The target is the UPF0033 domain-containing protein from Euryarchaeota archaeon, and the binder is a 72-residue minibinder.

Target sequence: MAAPHSQVLDVLGTYCPVPVIETRRVIRGLSEPLELKLLTDDPETLHDIPALLERTGGKVLSVEDHEPGGWCLTLRLEPQKSA

Starting binder sequence: DPEPERRAFINFKLDIAELILDVMDNKSPSREYRRAVYSHILRRLDRARRSGPSAAAYRRMRRSVEHIFLAQ

Predicted starting complex, target first:
């Protein structure tokens, strides 16, 4: 695939707090900003992820329907200041 | 202000996610420590149930937490 690297985090079939945990784990490991596509079918994620990003300096770029069900959230994630 | 309790519940979920990550990313937490963190999370989750999730959402979240801790 010749496309630029964008990371996909697939948490379909999981429930709160798993999508938050896995997104936070990605954020914990960053040394530079990352665009992440998060696939979720838990509607709680639609509220939890914006709140997580508010705490961690990122932002939600878009939210779109995902075809078998659920949503694809495109996120801008920021590394934490430890680096 | 539409939902201070909902906002508090979201913040609670963010807090337990940090606790879970602290335990799960520790390669060798003691069994007693893991059990203590697990019990703490369940107590806080049960307390938050009265002001937060539907019964179904609560059951799913409790099951996810149990699975995370029992799968280790």

Everything here, structures and outcomes alike, is a computed prediction of how binding changes, not a laboratory measurement.

What's the likely effect of p.Ile10Thr together with p.Ser64Thr, on helix 1 and helix 3 of the starting binder?

Result: Likely no real change, so the starting design stays the running best. Binder Ile10 rests on target His47; Thr10 only grazes His47, Asp48 and Ala51. Residue 64 touches target Tyr15, Cys16, Pro17 and Val18 lightly, as Ser or as Thr. The backbone hydrogen bond from binder Asn11 to target Arg55 disappears. Presumably both positions sit in contacts too light for these small changes to matter much.

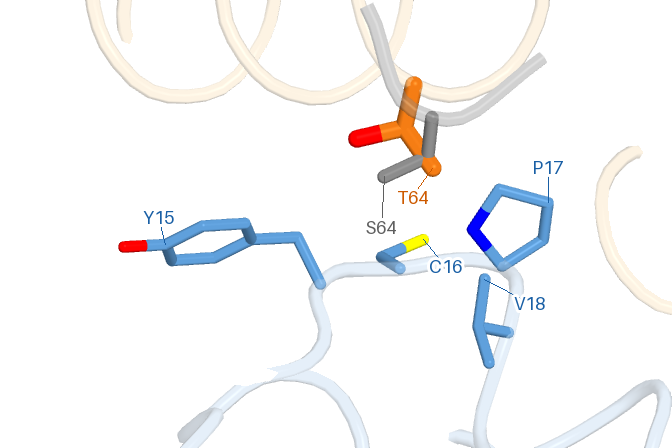
Close-up of p.Ser64Thr near target Tyr15, Cys16, Pro17 and Val18, with the old side chain gray, the new one orange and the target's residues blue. Throughout, dashed lines are the polar contacts of just the one model drawn; some don't hold up in repeat predictions, and the text doesn't count them.

What's the binding outcome of p.Leu14Trp with p.Met61Leu, again on helices 1 and 3?

Result: A predicted reduction, and the running best is unchanged. Leu14 nestles against target Ala51, Leu52 and Arg55. Trp14 gives up Ala51 and reaches Val20, Arg24 and Thr56, with a new backbone hydrogen bond to Arg24. Leu61 keeps Met61's contacts with Cys16 and Pro17. Elsewhere, Ile10 gains Ala51 and Leu52, and Ile68 gains Pro17, but Asn11 and Glu18 lose backbone hydrogen bonds to Arg55 and Arg28. Trp is much larger than Leu, and its size may disturb this stretch, though the round doesn't separate the two mutations.

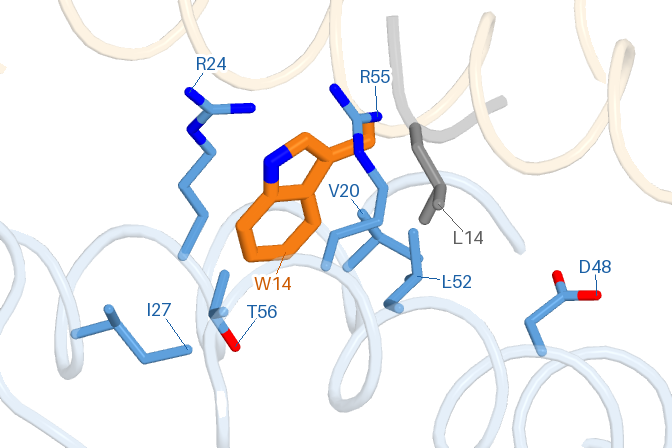
Close-up of p.Leu14Trp with target Val20, Arg24, Leu52, Arg55 and Thr56.

Does the p.Ile10Arg and p.Glu18Tyr variant outperform the running best at binding?

Result: No, it is predicted to underperform by a wide margin, and it is set aside. In the running best, binder Glu18 forms salt bridges with target Arg24 and Arg28 and a backbone hydrogen bond to Arg28, while Ile10 leans on His47. For the variant, the model settles on no reliable placement, so its new contacts can't be read. One likely factor is charge: Tyr18 is neutral and can't form salt bridges with those two arginines. How much Arg10 contributes is unknown.

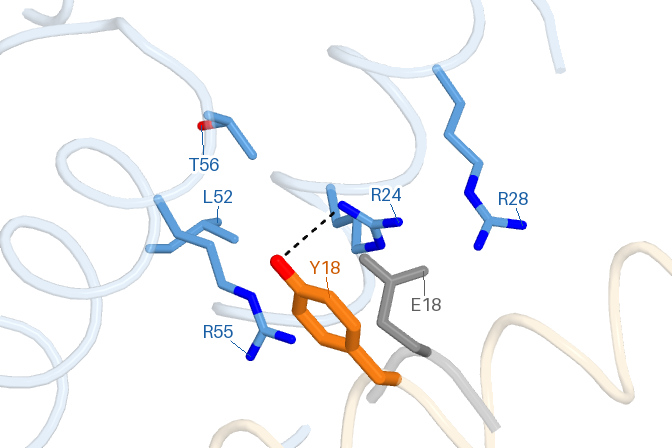
Close-up of p.Glu18Tyr near target Arg24, Arg28, Leu52, Arg55 and Thr56.

What's the likely effect of p.Ile10Thr with p.Arg60Asn, the second of these on helix 3?

Result: Likely no real change, and the running best stands. Thr10 again trades the contact with target His47 for a light touch on His47, Asp48 and Ala51. Residue 60 lies against target Tyr15 both as Arg and as Asn. Ala17 picks up Val20, while the backbone hydrogen bonds from Asn11 to Arg55 and from Glu18 to Arg28 are lost. Arg60 has no acidic partner listed on the target, which may be why losing its charge costs little.

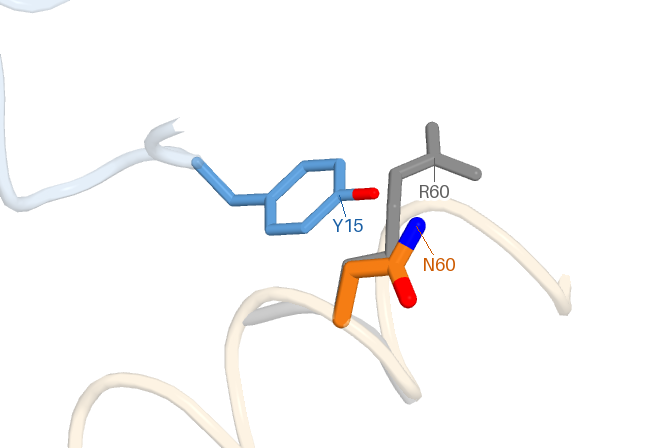
Close-up of p.Arg60Asn beside target Tyr15.

What's the binding outcome of p.Gly52Val, in a loop, with p.Met61Phe, on helix 3?

Result: A predicted improvement, and both mutations are carried into a new running best. Residue 52 has no steady contact with the target before or after. Phe61 covers the same target residues as Met61, Cys16 and Pro17. Ala17 gains Val20, whereas Ile16 lets go of Pro17 and Asn11 loses its backbone hydrogen bond to Arg55. An aromatic ring is a good partner for proline, so Phe61 may help, but Val52 could also contribute from within the binder.

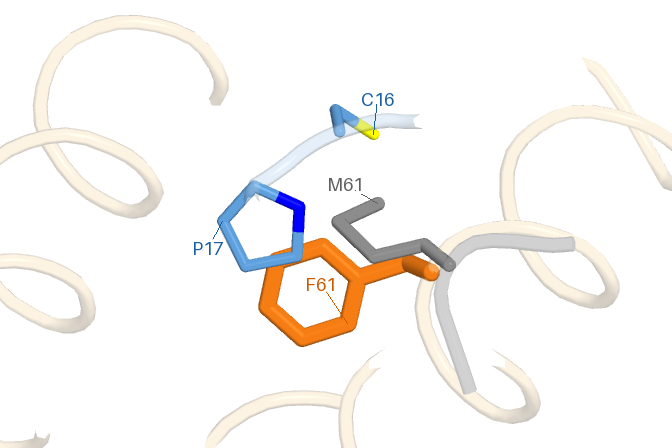
Close-up of p.Met61Phe against target Cys16 and Pro17.

Does the p.Ala17Ser and p.Arg60Tyr variant outperform this new running best at binding?

Result: No, it is predicted to do far worse, so neither mutation is kept. Ala17 sits on helix 1 against target Val20 and Ile21; Ser17 holds Ile21 but loses Val20. Tyr60 still lies on target Tyr15, and Asp25 gains a salt bridge with Arg28. A polar hydroxyl is a poor match for two greasy side chains, which may explain part of the drop. The contacts alone don't account for its size.

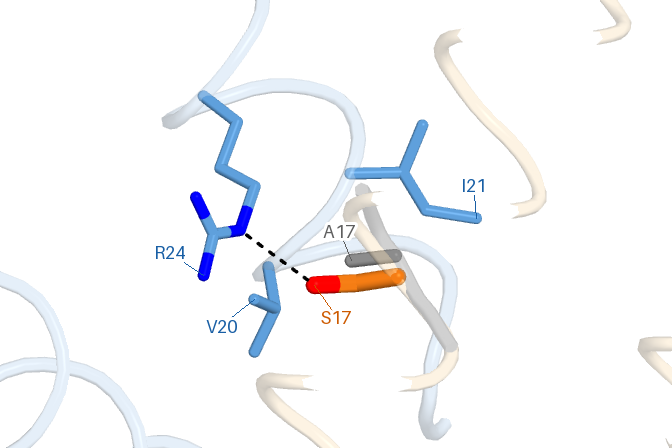
Close-up of p.Ala17Ser near target Val20, Ile21 and Arg24.

What's the likely effect of p.Leu14Phe with p.Arg60Trp?

Result: Likely a loss in binding, and the running best is unchanged. Phe14 touches the same four target residues as Leu14: Val20, Ala51, Leu52 and Arg55. Trp60 remains on Tyr15, as Arg60 does. The differences appear nearby, where Asp15 loses its salt bridge with Arg55 and Ala17 loses Val20. The missing charge pair is a plausible cost, but the contacts don't show which mutation brings it about.

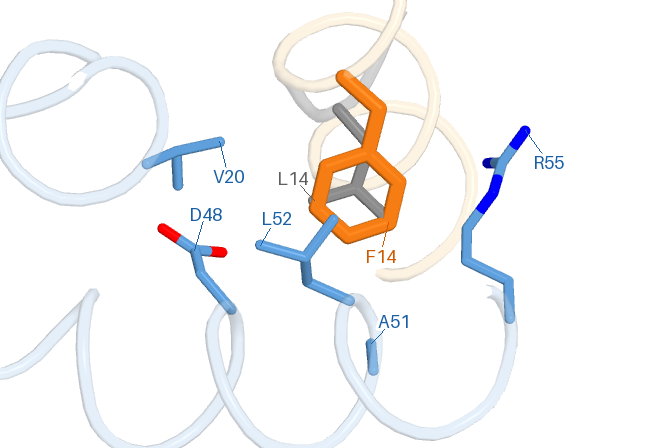
Close-up of p.Leu14Phe with target Val20, Asp48, Ala51, Leu52 and Arg55.

What's the binding outcome of p.Ile10Ser with p.Leu14Tyr, one helical turn apart on helix 1?

Result: A large predicted reduction, so the running best stays. Ile10, which only grazes target His47, Asp48 and Ala51 here, becomes a Ser that hydrogen-bonds to Asp48. Tyr14 hydrogen-bonds to Arg24 and touches Arg24, Leu52 and Arg55, but abandons Val20 and Ala51. Met24 gains Arg25, and Asp25 switches its salt bridge from Arg25 to Arg28. The new polar contacts apparently don't repay the greasy ones lost.

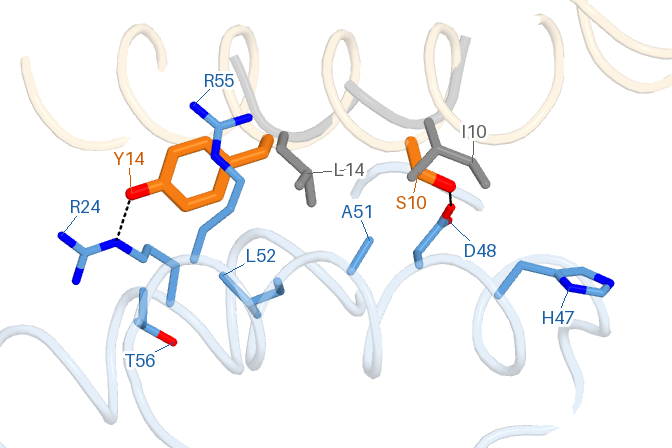
Close-up of p.Leu14Tyr and p.Ile10Ser with target Arg24, His47, Asp48, Ala51, Leu52 and Arg55.

Does the p.Ala17Gly and p.Asp25Ser variant outperform the running best at binding?

Result: No, it is predicted to underperform, and it goes no further. Ala17 rests on target Val20 and Ile21, but Gly17, with no side chain to offer, just grazes Ile21. Asp25, further along helix 1, holds a salt bridge with target Arg25; Ser25 is uncharged and makes no steady contact. Each mutation removes something, so the loss probably reflects less greasy contact, less charge pairing or both.

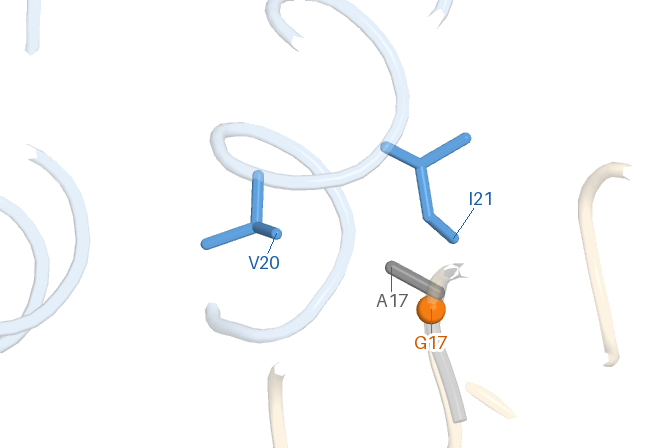
Close-up of p.Ala17Gly near target Val20 and Ile21.

What's the likely effect of p.Leu14Asn with p.Glu18Ser?

Result: Likely a loss in binding, with the running best retained. Asn14 hydrogen-bonds through its side chain to the backbone of target Asp48 and keeps Leu52 and Arg55, but loses Val20 and Ala51. Ser18 still touches Arg24, without Glu18's salt bridges to Arg24 and Arg28 or its backbone hydrogen bond to Arg28. Asn11 also loses its hydrogen bond to Arg55. Swapping an acid for a neutral residue opposite two arginines is a likely cost, alongside the lost greasy contact at position 14.

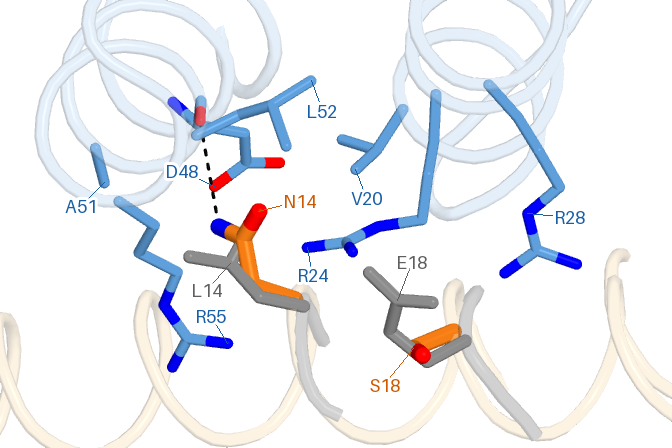
Close-up of p.Leu14Asn and p.Glu18Ser with target Val20, Arg24, Arg28, Asp48, Ala51, Leu52 and Arg55.

What's the binding outcome of p.Leu14Asn when it comes instead with p.Ile68Val, near the end of helix 3?

Result: A predicted reduction, and the running best holds. Asn14 behaves as in the previous round, gaining the backbone of Asp48 and losing Val20 and Ala51. Val68 keeps a faint touch on target Val18 but loses the one on Ile21. Glu18 loses both its salt bridge and its backbone hydrogen bond to Arg28, Asp25 gains a salt bridge with Arg28, and Asn11 now reaches Arg55 through its backbone. Polar Asn seems a weak substitute for greasy Leu here, since it falls short with either partner.

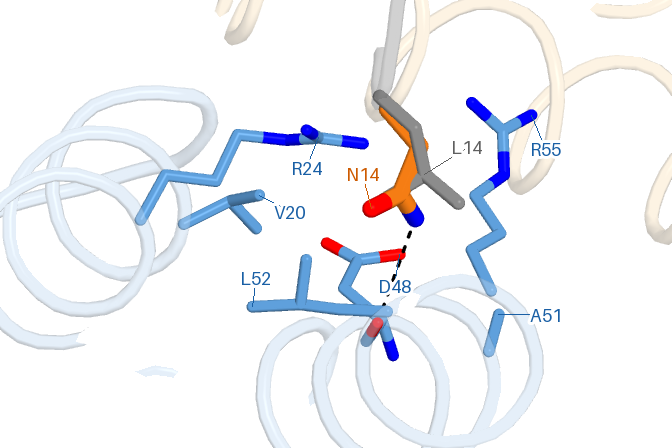
Close-up of p.Leu14Asn with target Val20, Arg24, Asp48, Ala51, Leu52 and Arg55.

Does the p.Asp25Glu and p.Phe61Tyr variant outperform the running best at binding?

Result: No, it is predicted to underperform, and Asp25 and Phe61 remain. Glu25 keeps the negative charge but pairs with target Arg28 in place of Arg25. Tyr61 lies on Cys16 and Pro17 just as Phe61 does. Tyr's added hydroxyl makes it more polar than Phe, which may suit this greasy contact less well, but the contact list doesn't settle which mutation matters.

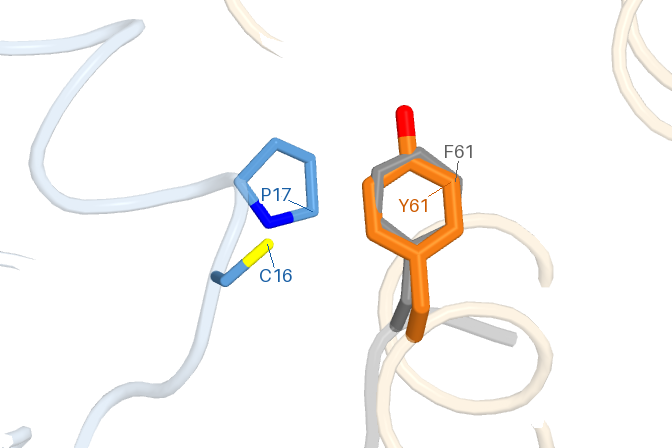
Close-up of p.Phe61Tyr against target Cys16 and Pro17.

What's the likely effect of p.Asn11Phe with p.Ile20Met, both on helix 1?

Result: Likely a large loss in binding, so the running best is untouched. Asn11 hydrogen-bonds to target Arg55, while Phe11 merely grazes it. Met20 keeps Ile20's contact with target Ile21. The clearest visible change is therefore at position 11, where a greasy ring can't replace the polar side chain's hydrogen bond. That is an inference, because Met20 could do harm that the contacts don't reveal.

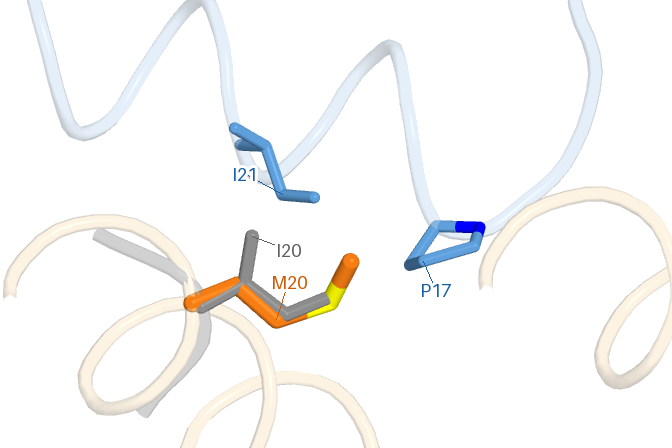
Close-up of p.Ile20Met near target Pro17 and Ile21.

What's the binding outcome of p.Phe9Trp, early in helix 1, with p.Ser64Thr, on helix 3?

Result: A predicted improvement, and both mutations join the running best. Phe9 only skims target Glu44, whereas Trp9 hydrogen-bonds to it. Ser64 hydrogen-bonds to the backbone of target Cys16; Thr64 gives that up and rests on Pro17. Trp is aromatic like Phe but can also hydrogen-bond, which plausibly suits an acidic neighbor. The same Ser64Thr change makes no real difference in the first round, on a different background, so its share here is uncertain.

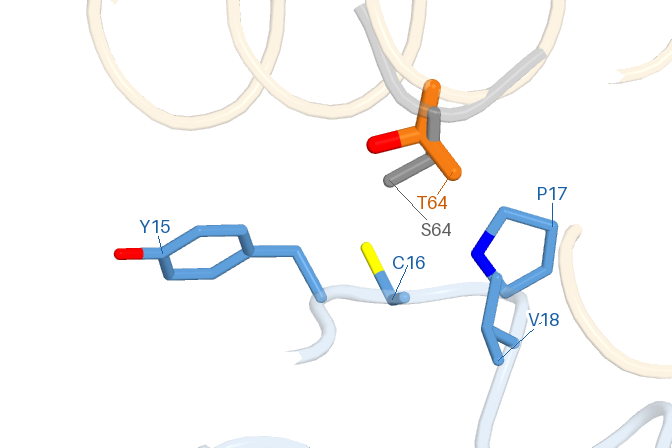
Close-up of p.Ser64Thr near target Tyr15, Cys16, Pro17 and Val18.

Does the p.Leu21His and p.Asp25Glu variant outperform the updated running best at binding?

Result: No, it is predicted to underperform, and it is dropped. Leu21, in the second half of helix 1, touches target Ile21, Arg24, Arg25 and Arg28; His21 keeps only Arg25 and Arg28. Glu25 preserves the salt bridge with Arg25. Glu18 loses its salt bridge and backbone hydrogen bond to Arg28, and Val65 loses Pro17. The more polar His probably makes a poorer partner for Ile21, though Glu25 isn't cleared of blame.

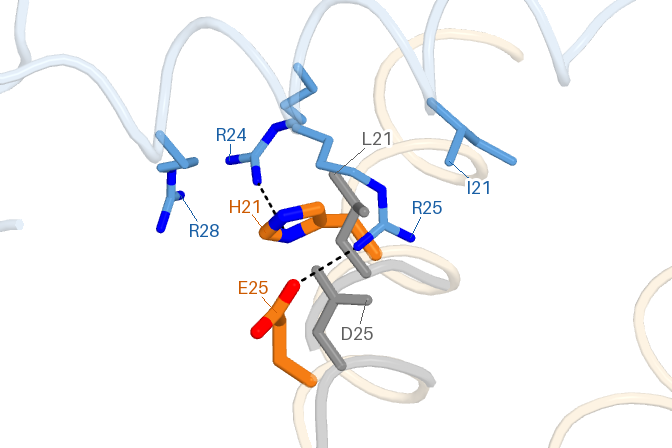
Close-up of p.Leu21His and p.Asp25Glu with target Ile21, Arg24, Arg25 and Arg28.

What's the likely effect of p.Asn11Ser with p.Asp22Asn?

Result: Likely no real change, and the running best keeps its own residues. Ser11 still hydrogen-bonds to target Arg55, as Asn11 does. Asn22 replaces Asp22's salt bridge with target Arg28 by a hydrogen bond, and Glu18 loses its backbone hydrogen bond to the same arginine. Both new side chains are polar and keep their target partners, which may be why the prediction barely moves.

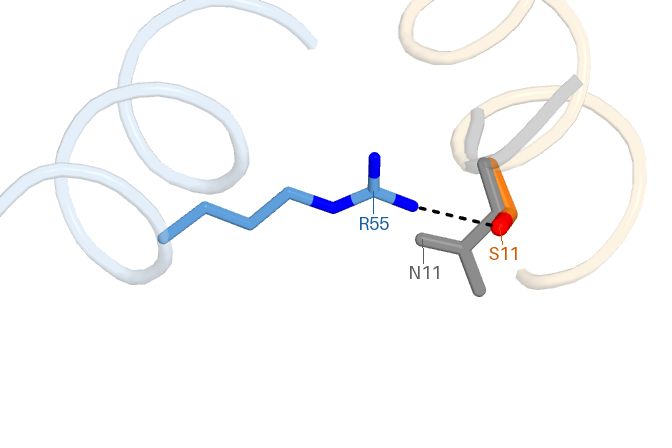
Close-up of p.Asn11Ser beside target Arg55.

What's the binding outcome of p.Ala17Ile with p.Leu21Lys?

Result: A large predicted reduction, leaving the running best in place. Ile17 keeps target Val20 and Ile21 and adds Pro17. Lys21 still touches Arg24 but loses Ile21 and Arg25, and its positive charge lies close to Arg24 and Arg28. Trp9 loses its hydrogen bond to Glu44, Lys13 loses its packing on Asp48 and Leu14 loses Val20, while Asn11 gains a backbone hydrogen bond to Arg55 and Asp25 a salt bridge with Arg28. Repulsion between like charges is the likeliest cost, though Ile17's bulk may add to it.

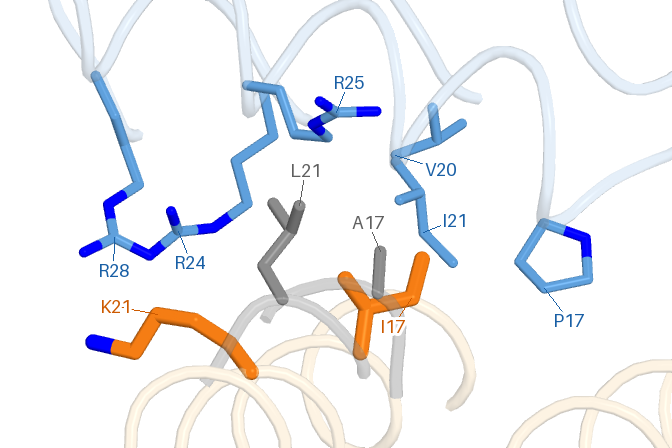
Close-up of p.Leu21Lys and p.Ala17Ile with target Pro17, Val20, Ile21, Arg24, Arg25 and Arg28.

Does the p.Asp22Asn and p.Ala56Ile variant outperform the running best at binding?

Result: No, they are predicted to perform alike, so the running best stays. Asn22 again exchanges the salt bridge with target Arg28 for a hydrogen bond, and Glu18 again loses its backbone hydrogen bond there. Residue 56, on helix 3, has no steady target contact as Ala or as Ile. With Glu18's salt bridges still facing Arg28, one fewer charge at position 22 may be affordable.

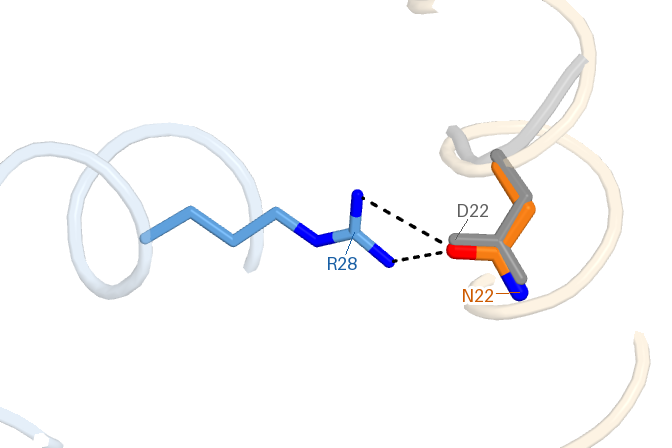
Close-up of p.Asp22Asn beside target Arg28.

The overall best is therefore the running best set by the Phe9Trp and Ser64Thr round. It carries Trp9, Val52, Phe61 and Thr64, and is predicted to bind far better than the starting design.

Final binder sequence: DPEPERRAWINFKLDIAELILDVMDNKSPSREYRRAVYSHILRRLDRARRSVPSAAAYRRFRRTVEHIFLAQ

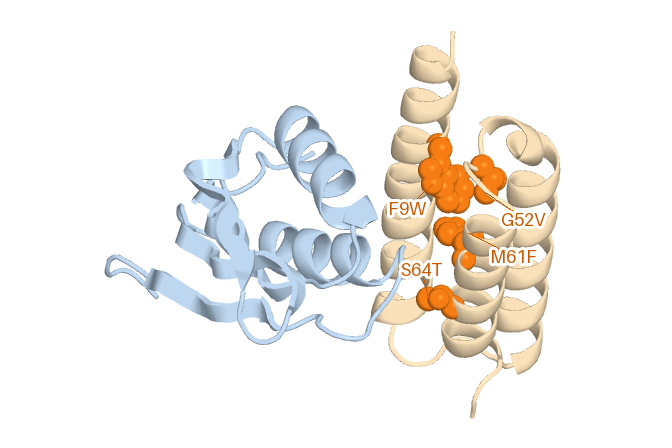
The whole final complex, with the target pale blue, the binder pale orange and the side chains that differ from the start shown as orange spheres.

What does this target want from a binder? The predictions favor a first helix that is greasy along one strip and acidic beside it. At position 14, Leu sits against target Val20, Ala51, Leu52 and Arg55, and Trp, Phe, Tyr and Asn all fall short. At 17, small Ala fits Val20 and Ile21 better than Ser, Gly or Ile. At 21, Leu is favored over His and especially Lys. Every one of these swaps comes with a second mutation, so the pattern is suggestive, not proven.

The target's arginines call for acids. Glu18 faces Arg24 and Arg28, and replacing it accompanies a loss both times. Asp25 pairs with Arg25, and neither Ser nor the longer Glu improves on it in company. Asp22 is more forgiving, since Asn performs alike twice. Position 11 needs a polar side chain for Arg55: Asn or Ser serves, while Phe accompanies a large loss. Lys13 suits acidic Glu44 and Asp48, and Asp15 suits Arg55, though neither is tested by mutation.

On helix 3, Phe61 covers Cys16 and Pro17 in the best design, with Thr64 and Val65 also on Pro17. Trp9 adds a hydrogen bond to Glu44. Position 60 tolerates Asn, but Tyr and Trp there come only with losses. The predictions advise against placing positive charge near Arg24 and Arg28, trading Leu14 for a polar or bulkier aromatic residue, or giving up Glu18's negative charge.